# Substitutions in a Minibinder Against Peptidase E

The binder covered a stretch of β-sheet on Peptidase E from Bacteroidota, where exposed hydrophobic side chains lay among charged ones beside an acidic loop. It was a helical minibinder of 75 residues that met this surface mainly through its first and third helices.

Target sequence: MAGILYKWFLGAVICLFFSGAAMHPIYVSVAEVEYNSKAKTLEVSCKLFTDDFEKALRAEYKTNVDLINPPNRAAMDKLVNDYVQKHFSITVNGRQVALKYLGFEEIEEGIYSYFEASNVQQPTTVHFYNNLLYAHHEQQMGLMHVKVNGHSKSTKLNNPETRATVSF

Starting binder sequence: SKKIQEFMRRMGSPNAAEELGSRNAGKSPELQRRIMMAEIAVEFAFVELDEMPESVAAPLRPIVERLEEIVDGLS

In silico complex, binder last:
Amino acid sequence: MAGILYKWFLGAVICLFFSGAAMHPIYVSVAEVEYNSKAKTLEVSCKLFTDDFEKALRAEYKTNVDLINPPNRAAMDKLVNDYVQKHFSITVNGRQVALKYLGFEEIEEGIYSYFEASNVQQPTTVHFYNNLLYAHHEQQMGLMHVKVNGHSKSTKLNNPETRATVSF
Amino acid sequence: SKKIQEFMRRMGSPNAAEELGSRNAGKSPELQRRIMMAEIAVEFAFVELDEMPESVAAPLRPIVERLEEIVDGLS
Repeated sequence: MAGILYKWFLGAVICLFFSGAAMHPIYVSVAEVEYNSKAKTLEVSCKLFTDDFEKALRAEYKTNVDLINPPNRAAMDKLVNDYVQKHFSITVNGRQVALKYLGFEEIEEGIYSYFEASNVQQPTTVHFYNNLLYAHHEQQMGLMHVKVNGHSKSTKLNNPETRATVSF
Repeated sequence: SKKIQEFMRRMGSPNAAEELGSRNAGKSPELQRRIMMAEIAVEFAFVELDEMPESVAAPLRPIVERLEEIVDGLS
């Protein structure tokens, strides 16, 4: 019985991979959060599609934006950090963590923005505020994936939902 | 995480700007798009697993985790 259910679930996941030629554009952000228990740090990445992010930054900051080959990378770092900090935050065990910006890079037509929070005690609740790209796409979704000591949990927000909590 | 550690290593390289700008070299735009769609599909699968009863999700979770590892290795 489990083997039959496994085949249908895997088949559904595979169909999602191969339906892309006829699919509508997907408006999604992905945040990945991992607790490092040895270092007591929360490691965070936010992935936004490159074109969506560039358009949003141009619209919100009224300036030239190039996240692929920026002539002034420090100026782009400032925009990326400011935008993500305004639209995304994490609260662990009832305390909002201070996200320290580490940088961004473009991989596979997505912009990964990296952050770290220090002095984070082992999470039992992780609360998200997330409205990344909501002002730019009414159909925007946010996916959040959290890993704590080998356990993972995921949740989804659909615009205009902005808050989600996972517990461990 | 592995992505953050690799990013920090690249930032410490004497060729950091070149390494950041050439990460996607050797892949067509179409292949890059399909890899990104595969990464997103894995994240949707995790969302679905966390909505299932644990008796259904438990045997599937390690398989989705393995798929995540493989897909992450494509970039």

All structures and effects on binding were computed, and none was measured. Each candidate was made from the best design so far, called the template, and compared with it. Substitutions were always in the binder.

## 1. Arginine in place of Ile4

Ile4, in the first helix, rested against the target's Glu43, Val44 and Tyr114. With arginine there, predicted binding stayed put, and the template was kept.

Arg4 formed salt bridges with target Glu43 and Glu116, but the Val44 contact disappeared, as did a backbone hydrogen bond from binder Ser1. Gains and losses may have cancelled.

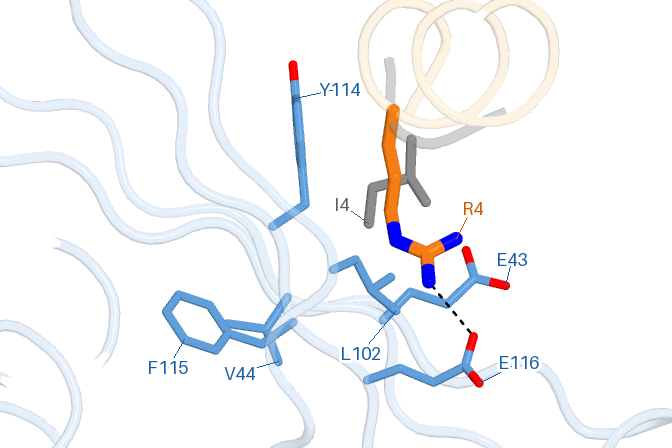
Arginine (orange) in place of Ile4 (gray), with target residues including Glu43, Tyr114 and Glu116 in blue. These views use one predicted model apiece and draw its polar contacts as dashes; some don't hold up in repeat predictions, and the text doesn't count them.

## 2. Asparagine in place of Gln32, valine in place of Phe44

In the third helix, Gln32 touched target Glu108, and Phe44 lay against target Met141 and Leu143. The pair was evaluated for its effect on binding, and the prediction was strongly unfavorable.

The candidate could not be placed reliably on the target. Valine may have been too small for the hydrophobic patch, but neither substitution was tested alone.

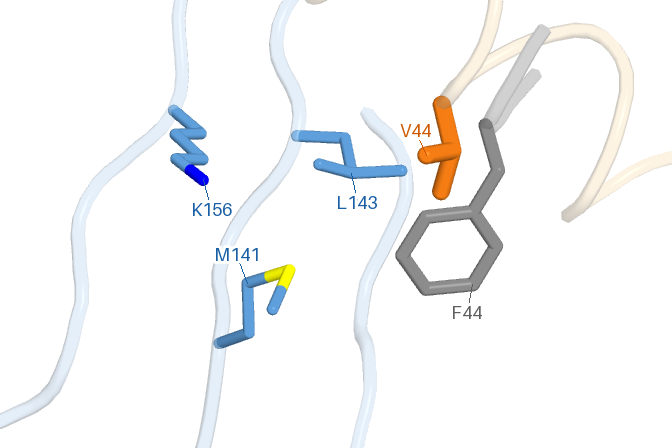
Valine in place of Phe44, with target Met141, Leu143 and Lys156.

## 3. Tryptophan in place of Phe44, glutamine in place of Asp50

Phe44 covered that same patch, while Asp50, farther along the helix, touched target Lys153 and hydrogen-bonded to the backbone of Ser154. Judged against the template, the candidate's predicted hold was looser.

No dependable bound arrangement emerged. Crowding by tryptophan, loss of the aspartate's charge, or both could have been responsible.

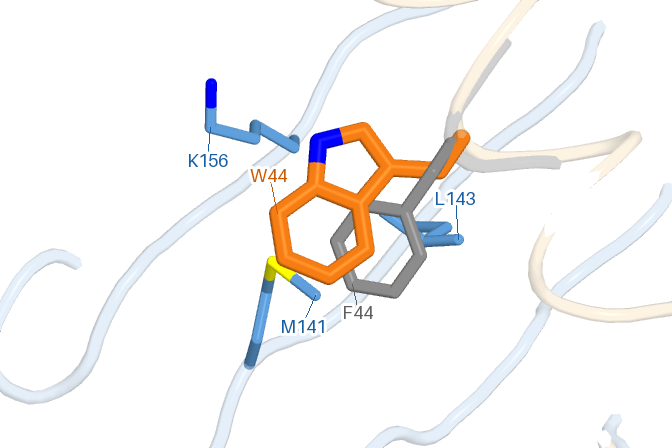
Tryptophan in place of Phe44, with target Met141, Leu143 and Lys156.

## 4. Alanine in place of Val64

Val64, in the fourth helix, had no lasting contact with the target. Applied to the template, alanine was predicted to be neutral for binding. It made no consistent contact either, which probably explained why the smaller side chain was tolerated.

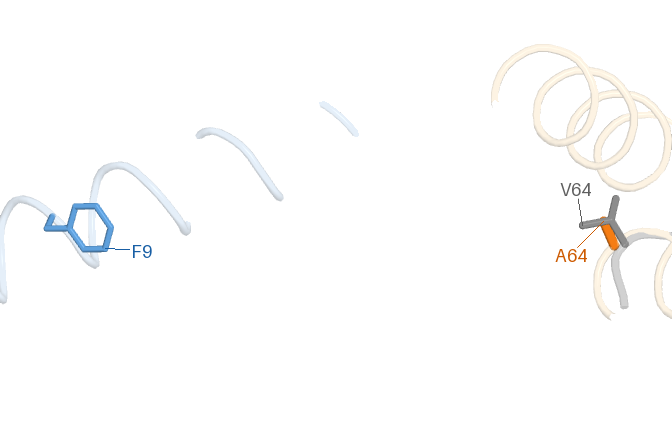
Alanine in place of Val64, with target Phe9.

## 5. Valine in place of Phe7, glycine in place of Leu67

Phe7, in the first helix, lay across the target strand from Leu102 to Glu105 and against Tyr114. Leu67, in the fourth, had no regular partner on the target. With both replaced, predicted binding went down.

The binder's position became uncertain. Valine offers less surface than an aromatic ring, and glycine tends to destabilize helices, so either could have contributed.

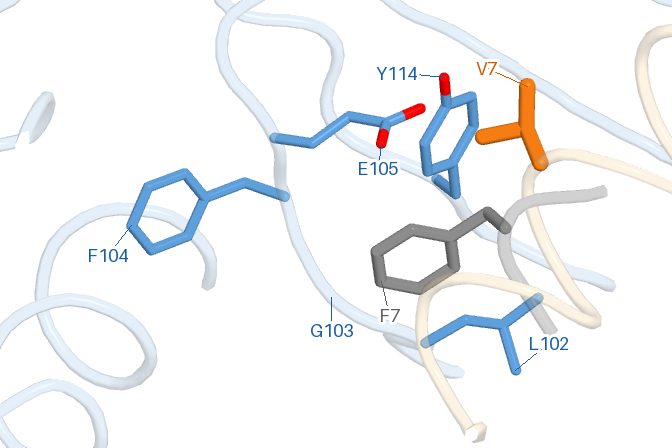
Valine in place of Phe7, overlaid on the template's pose, with target Leu102 to Glu105 and Tyr114.

## 6. Arginine in place of Asp50

Asp50, which met target Lys153 and Ser154, was now changed alone. Arginine was assessed for its effect on binding, and the computed verdict was unfavorable.

The complex was too uncertain to reveal new contacts. Both candidates lacking Asp50 had fared worse, suggesting that a short acidic side chain suited the neighborhood of the positive Lys153.

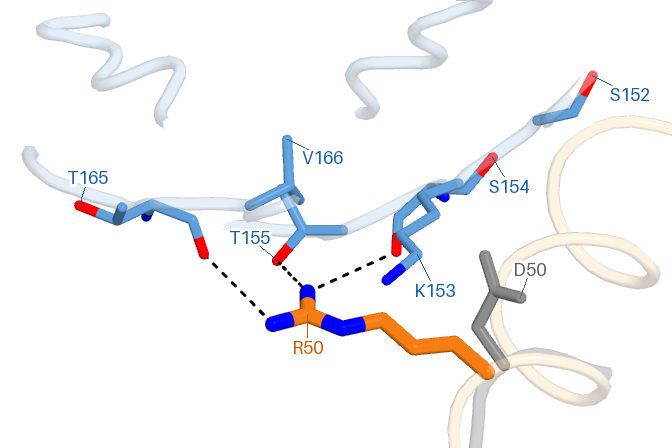
Arginine in place of Asp50, with target residues including Lys153 and Ser154.

## 7. Aspartate in place of Glu43

The binder's Glu43, in the third helix, touched target Val30 and sat near the like charge of target Glu32. Compared with the template, the aspartate candidate had a firmer predicted hold, and it became the new template.

Asp43 kept both neighbors and added a salt bridge to target Lys47 and a hydrogen bond to target His145. Elsewhere, binder Met37 reached target Phe49, while binder Phe46 and Glu68 lost contacts with target His145 and Lys147, respectively. Shortening the side chain by one methylene apparently placed the same charge among better partners.

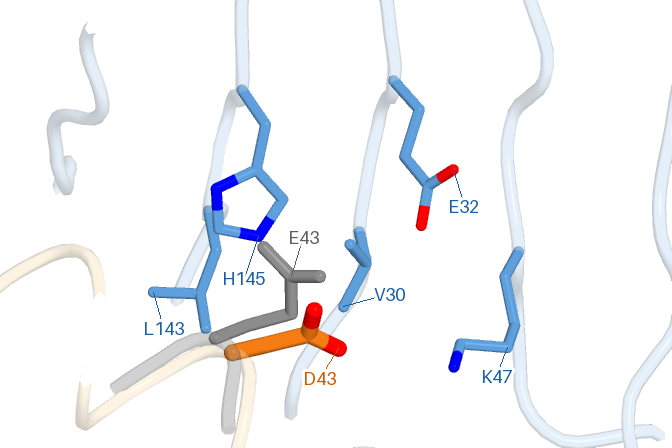
Aspartate in place of binder Glu43, with target Val30, Glu32, Lys47 and His145.

## 8. Valine in place of Asp43

The newly installed Asp43 linked target Lys47 and His145. Introduced into the template, valine was predicted to disfavor binding.

Val43 nestled against target Leu143 and His145 but could form neither polar bond, and binder Asn24 and Lys27 lost their bonds to target Glu108. Nonpolar contact seemed a poor exchange for the carboxylate, even with the repulsion from target Glu32 removed.

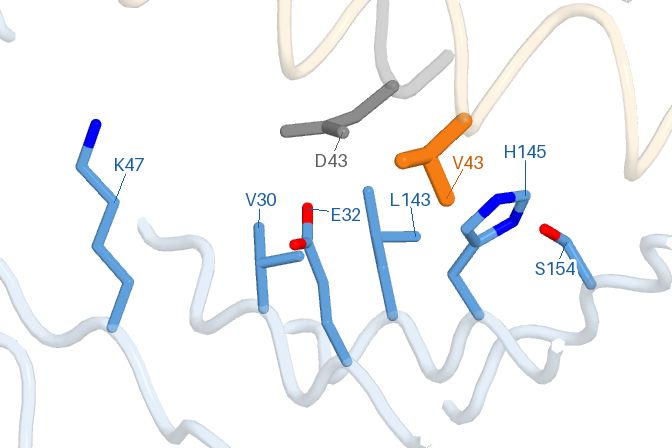
Valine in place of Asp43, with target residues including Lys47, Leu143 and His145.

## 9. Lysine in place of Gln32

Gln32 leaned on Glu108 in the target's acidic loop. With lysine there, modelled binding stayed about level.

Lys32 touched both Glu108 and Glu109 without forming a salt bridge, and binder Arg33 lost its bridge to Glu109. The added positive charge thus appeared to bring no net benefit.

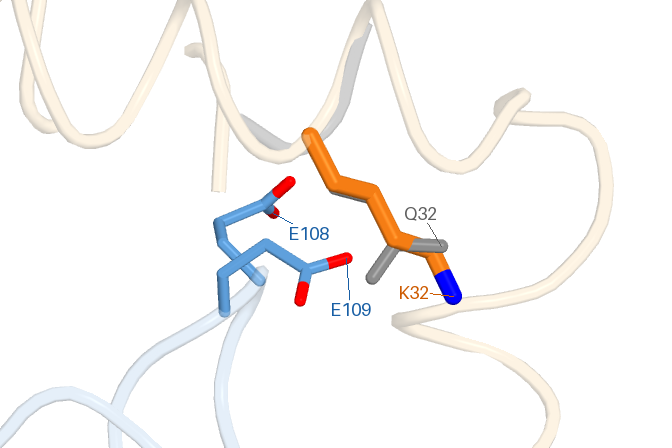
Lysine in place of Gln32, with target Glu108 and Glu109.

## 10. Isoleucine in place of Leu67

Leu67 made no sustained contact with the target. Isoleucine was evaluated in its place, and the predicted effect on binding was neutral. Ile67 likewise stayed out of the interface, and its similar size and hydrophobicity presumably disturbed little.

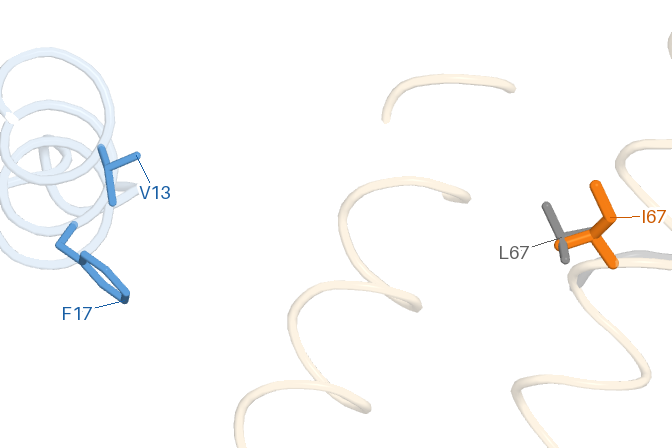
Isoleucine in place of Leu67, with target Val13 and Phe17.

## 11. Glycine in place of Ala45

Ala45 followed Phe44 in the third helix and had no persistent target contact. Relative to the template, the glycine candidate's computed hold was far looser.

No trustworthy placement was found, and direct contacts did not explain the loss. Alanine favors helices whereas glycine makes the backbone flexible, so the substitution may have unsettled the helix carrying much of the interface.

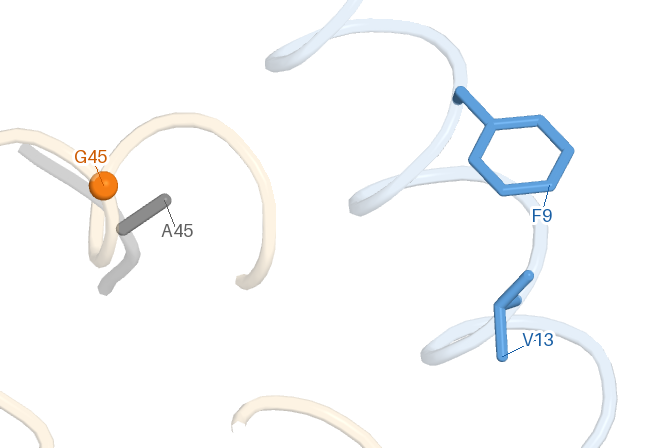
Glycine in place of Ala45, with target Phe9 and Val13.

## 12. Isoleucine in place of Asp43

Asp43 still touched target Val30 and bonded to Lys47 and His145. Applied to the template, isoleucine weakened predicted binding.

Like valine, it settled against target Leu143 and His145 and gave up both polar bonds, while contacts with target Glu108 again fell away. The agreement suggested that this position depended on a well-placed charge more than on hydrophobic bulk.

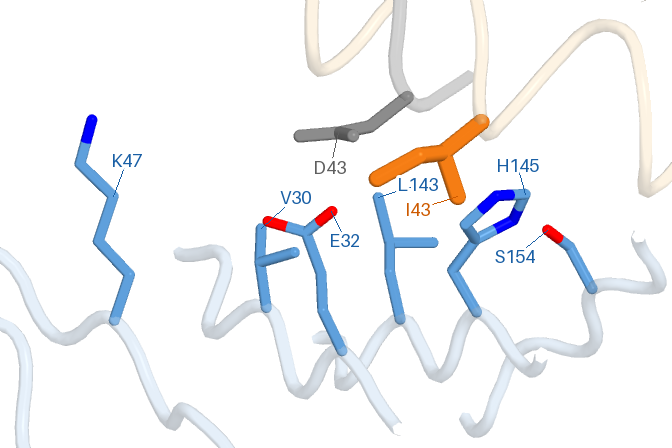
Isoleucine in place of Asp43, with target residues including Lys47, Leu143 and His145.

## 13. Arginine in place of Ile4, histidine in place of Arg33

Ile4 lay against target Glu43, Val44 and Tyr114, and Arg33, in the third helix, formed a salt bridge with target Glu109. With the two substitutions, predicted binding went up, and both were carried forward in a new template.

Arg4 bridged to target Glu43 and Glu116, kept the Tyr114 contact and hydrogen-bonded to the backbone of Phe115. His33 touched Glu109 and hydrogen-bonded to it. Both plausibly suited their acidic surroundings, but credit could not be divided: Arg4 alone had been neutral in the starting design, and His33 was never tried alone.

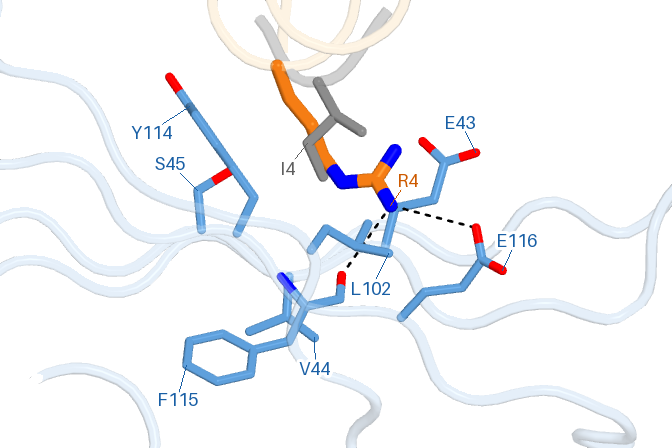
Arginine in place of Ile4, with target residues including Glu43, Tyr114, Phe115 and Glu116.

## 14. Serine in place of His33, glycine in place of Leu74

His33 bonded to target Glu109, while Leu74, at the end of the fourth helix, only grazed target Glu108. The pair was assessed for binding, and the prediction was unfavorable.

Ser33 scarcely reached Glu109, Gly74 had no stable target contact, and neighboring Ser75 lost its hydrogen bond to Glu108. Serine may have been too short, or glycine may have frayed the helix end; the effects were not separated.

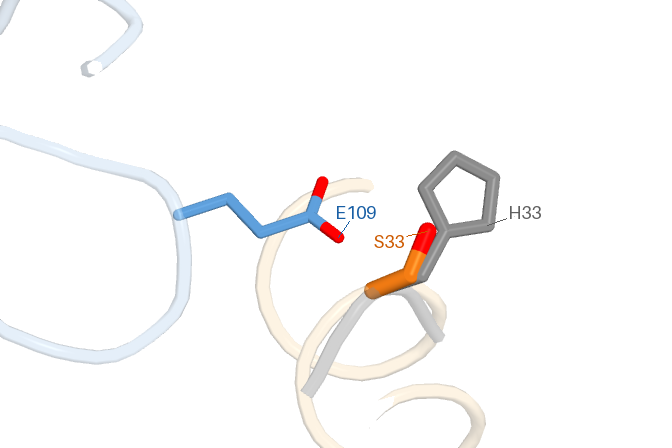
Serine in place of His33, with target Glu109.

## 15. Aspartate in place of Glu39

Glu39, in the third helix, formed a salt bridge with target Lys47 and a hydrogen bond with Tyr112, close to the like charge of Glu108. Judged against the template, the candidate's predicted hold was neither firmer nor looser, and the template stood.

Asp39 retained only the salt bridge. Relief from repulsion may have offset the lost hydrogen bond.

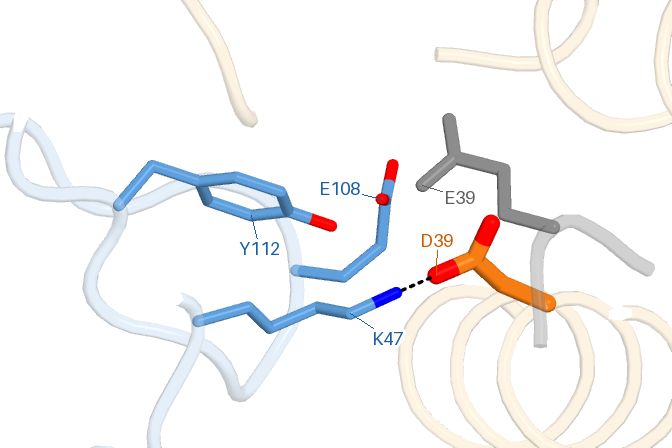
Aspartate in place of Glu39, with target Lys47, Glu108 and Tyr112.

## What the predictions favored

Candidate 13 was the best design overall, with predicted binding far better than that of the start. It carried arginine in place of Ile4, histidine in place of Arg33 and aspartate in place of Glu43.

Final binder sequence: SKKRQEFMRRMGSPNAAEELGSRNAGKSPELQHRIMMAEIAVDFAFVELDEMPESVAAPLRPIVERLEEIVDGLS

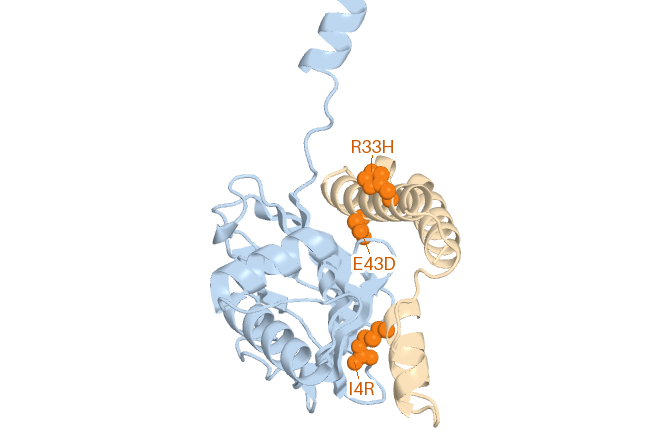
The final complex, with the target pale blue, the binder pale orange and the side chains that differ from the start as orange spheres.

The predictions favored hydrophobic contacts flanked by closely fitted polar ones. Binder Phe7 covered target Leu102 and Tyr114, Met36 and Met37 met target Phe49, and Phe44 covered target Met141 and Leu143. Keeping both phenylalanines appeared preferable, although each was changed only alongside another residue.

The clearest preference was for aspartate at binder position 43, facing target Lys47 and His145, where it outperformed glutamate, valine and isoleucine. Aspartate was also favored at position 50, while either acid served at 39. Arg4 and His33 were favored as a pair opposite the target's glutamates.

Modest nonpolar changes at binder positions 64 and 67 were tolerated. The predictions argued against hydrophobic replacements for Asp43, charge reversal at Asp50, and glycine within the helices, most clearly at Ala45, which mattered despite having no lasting contact with the target.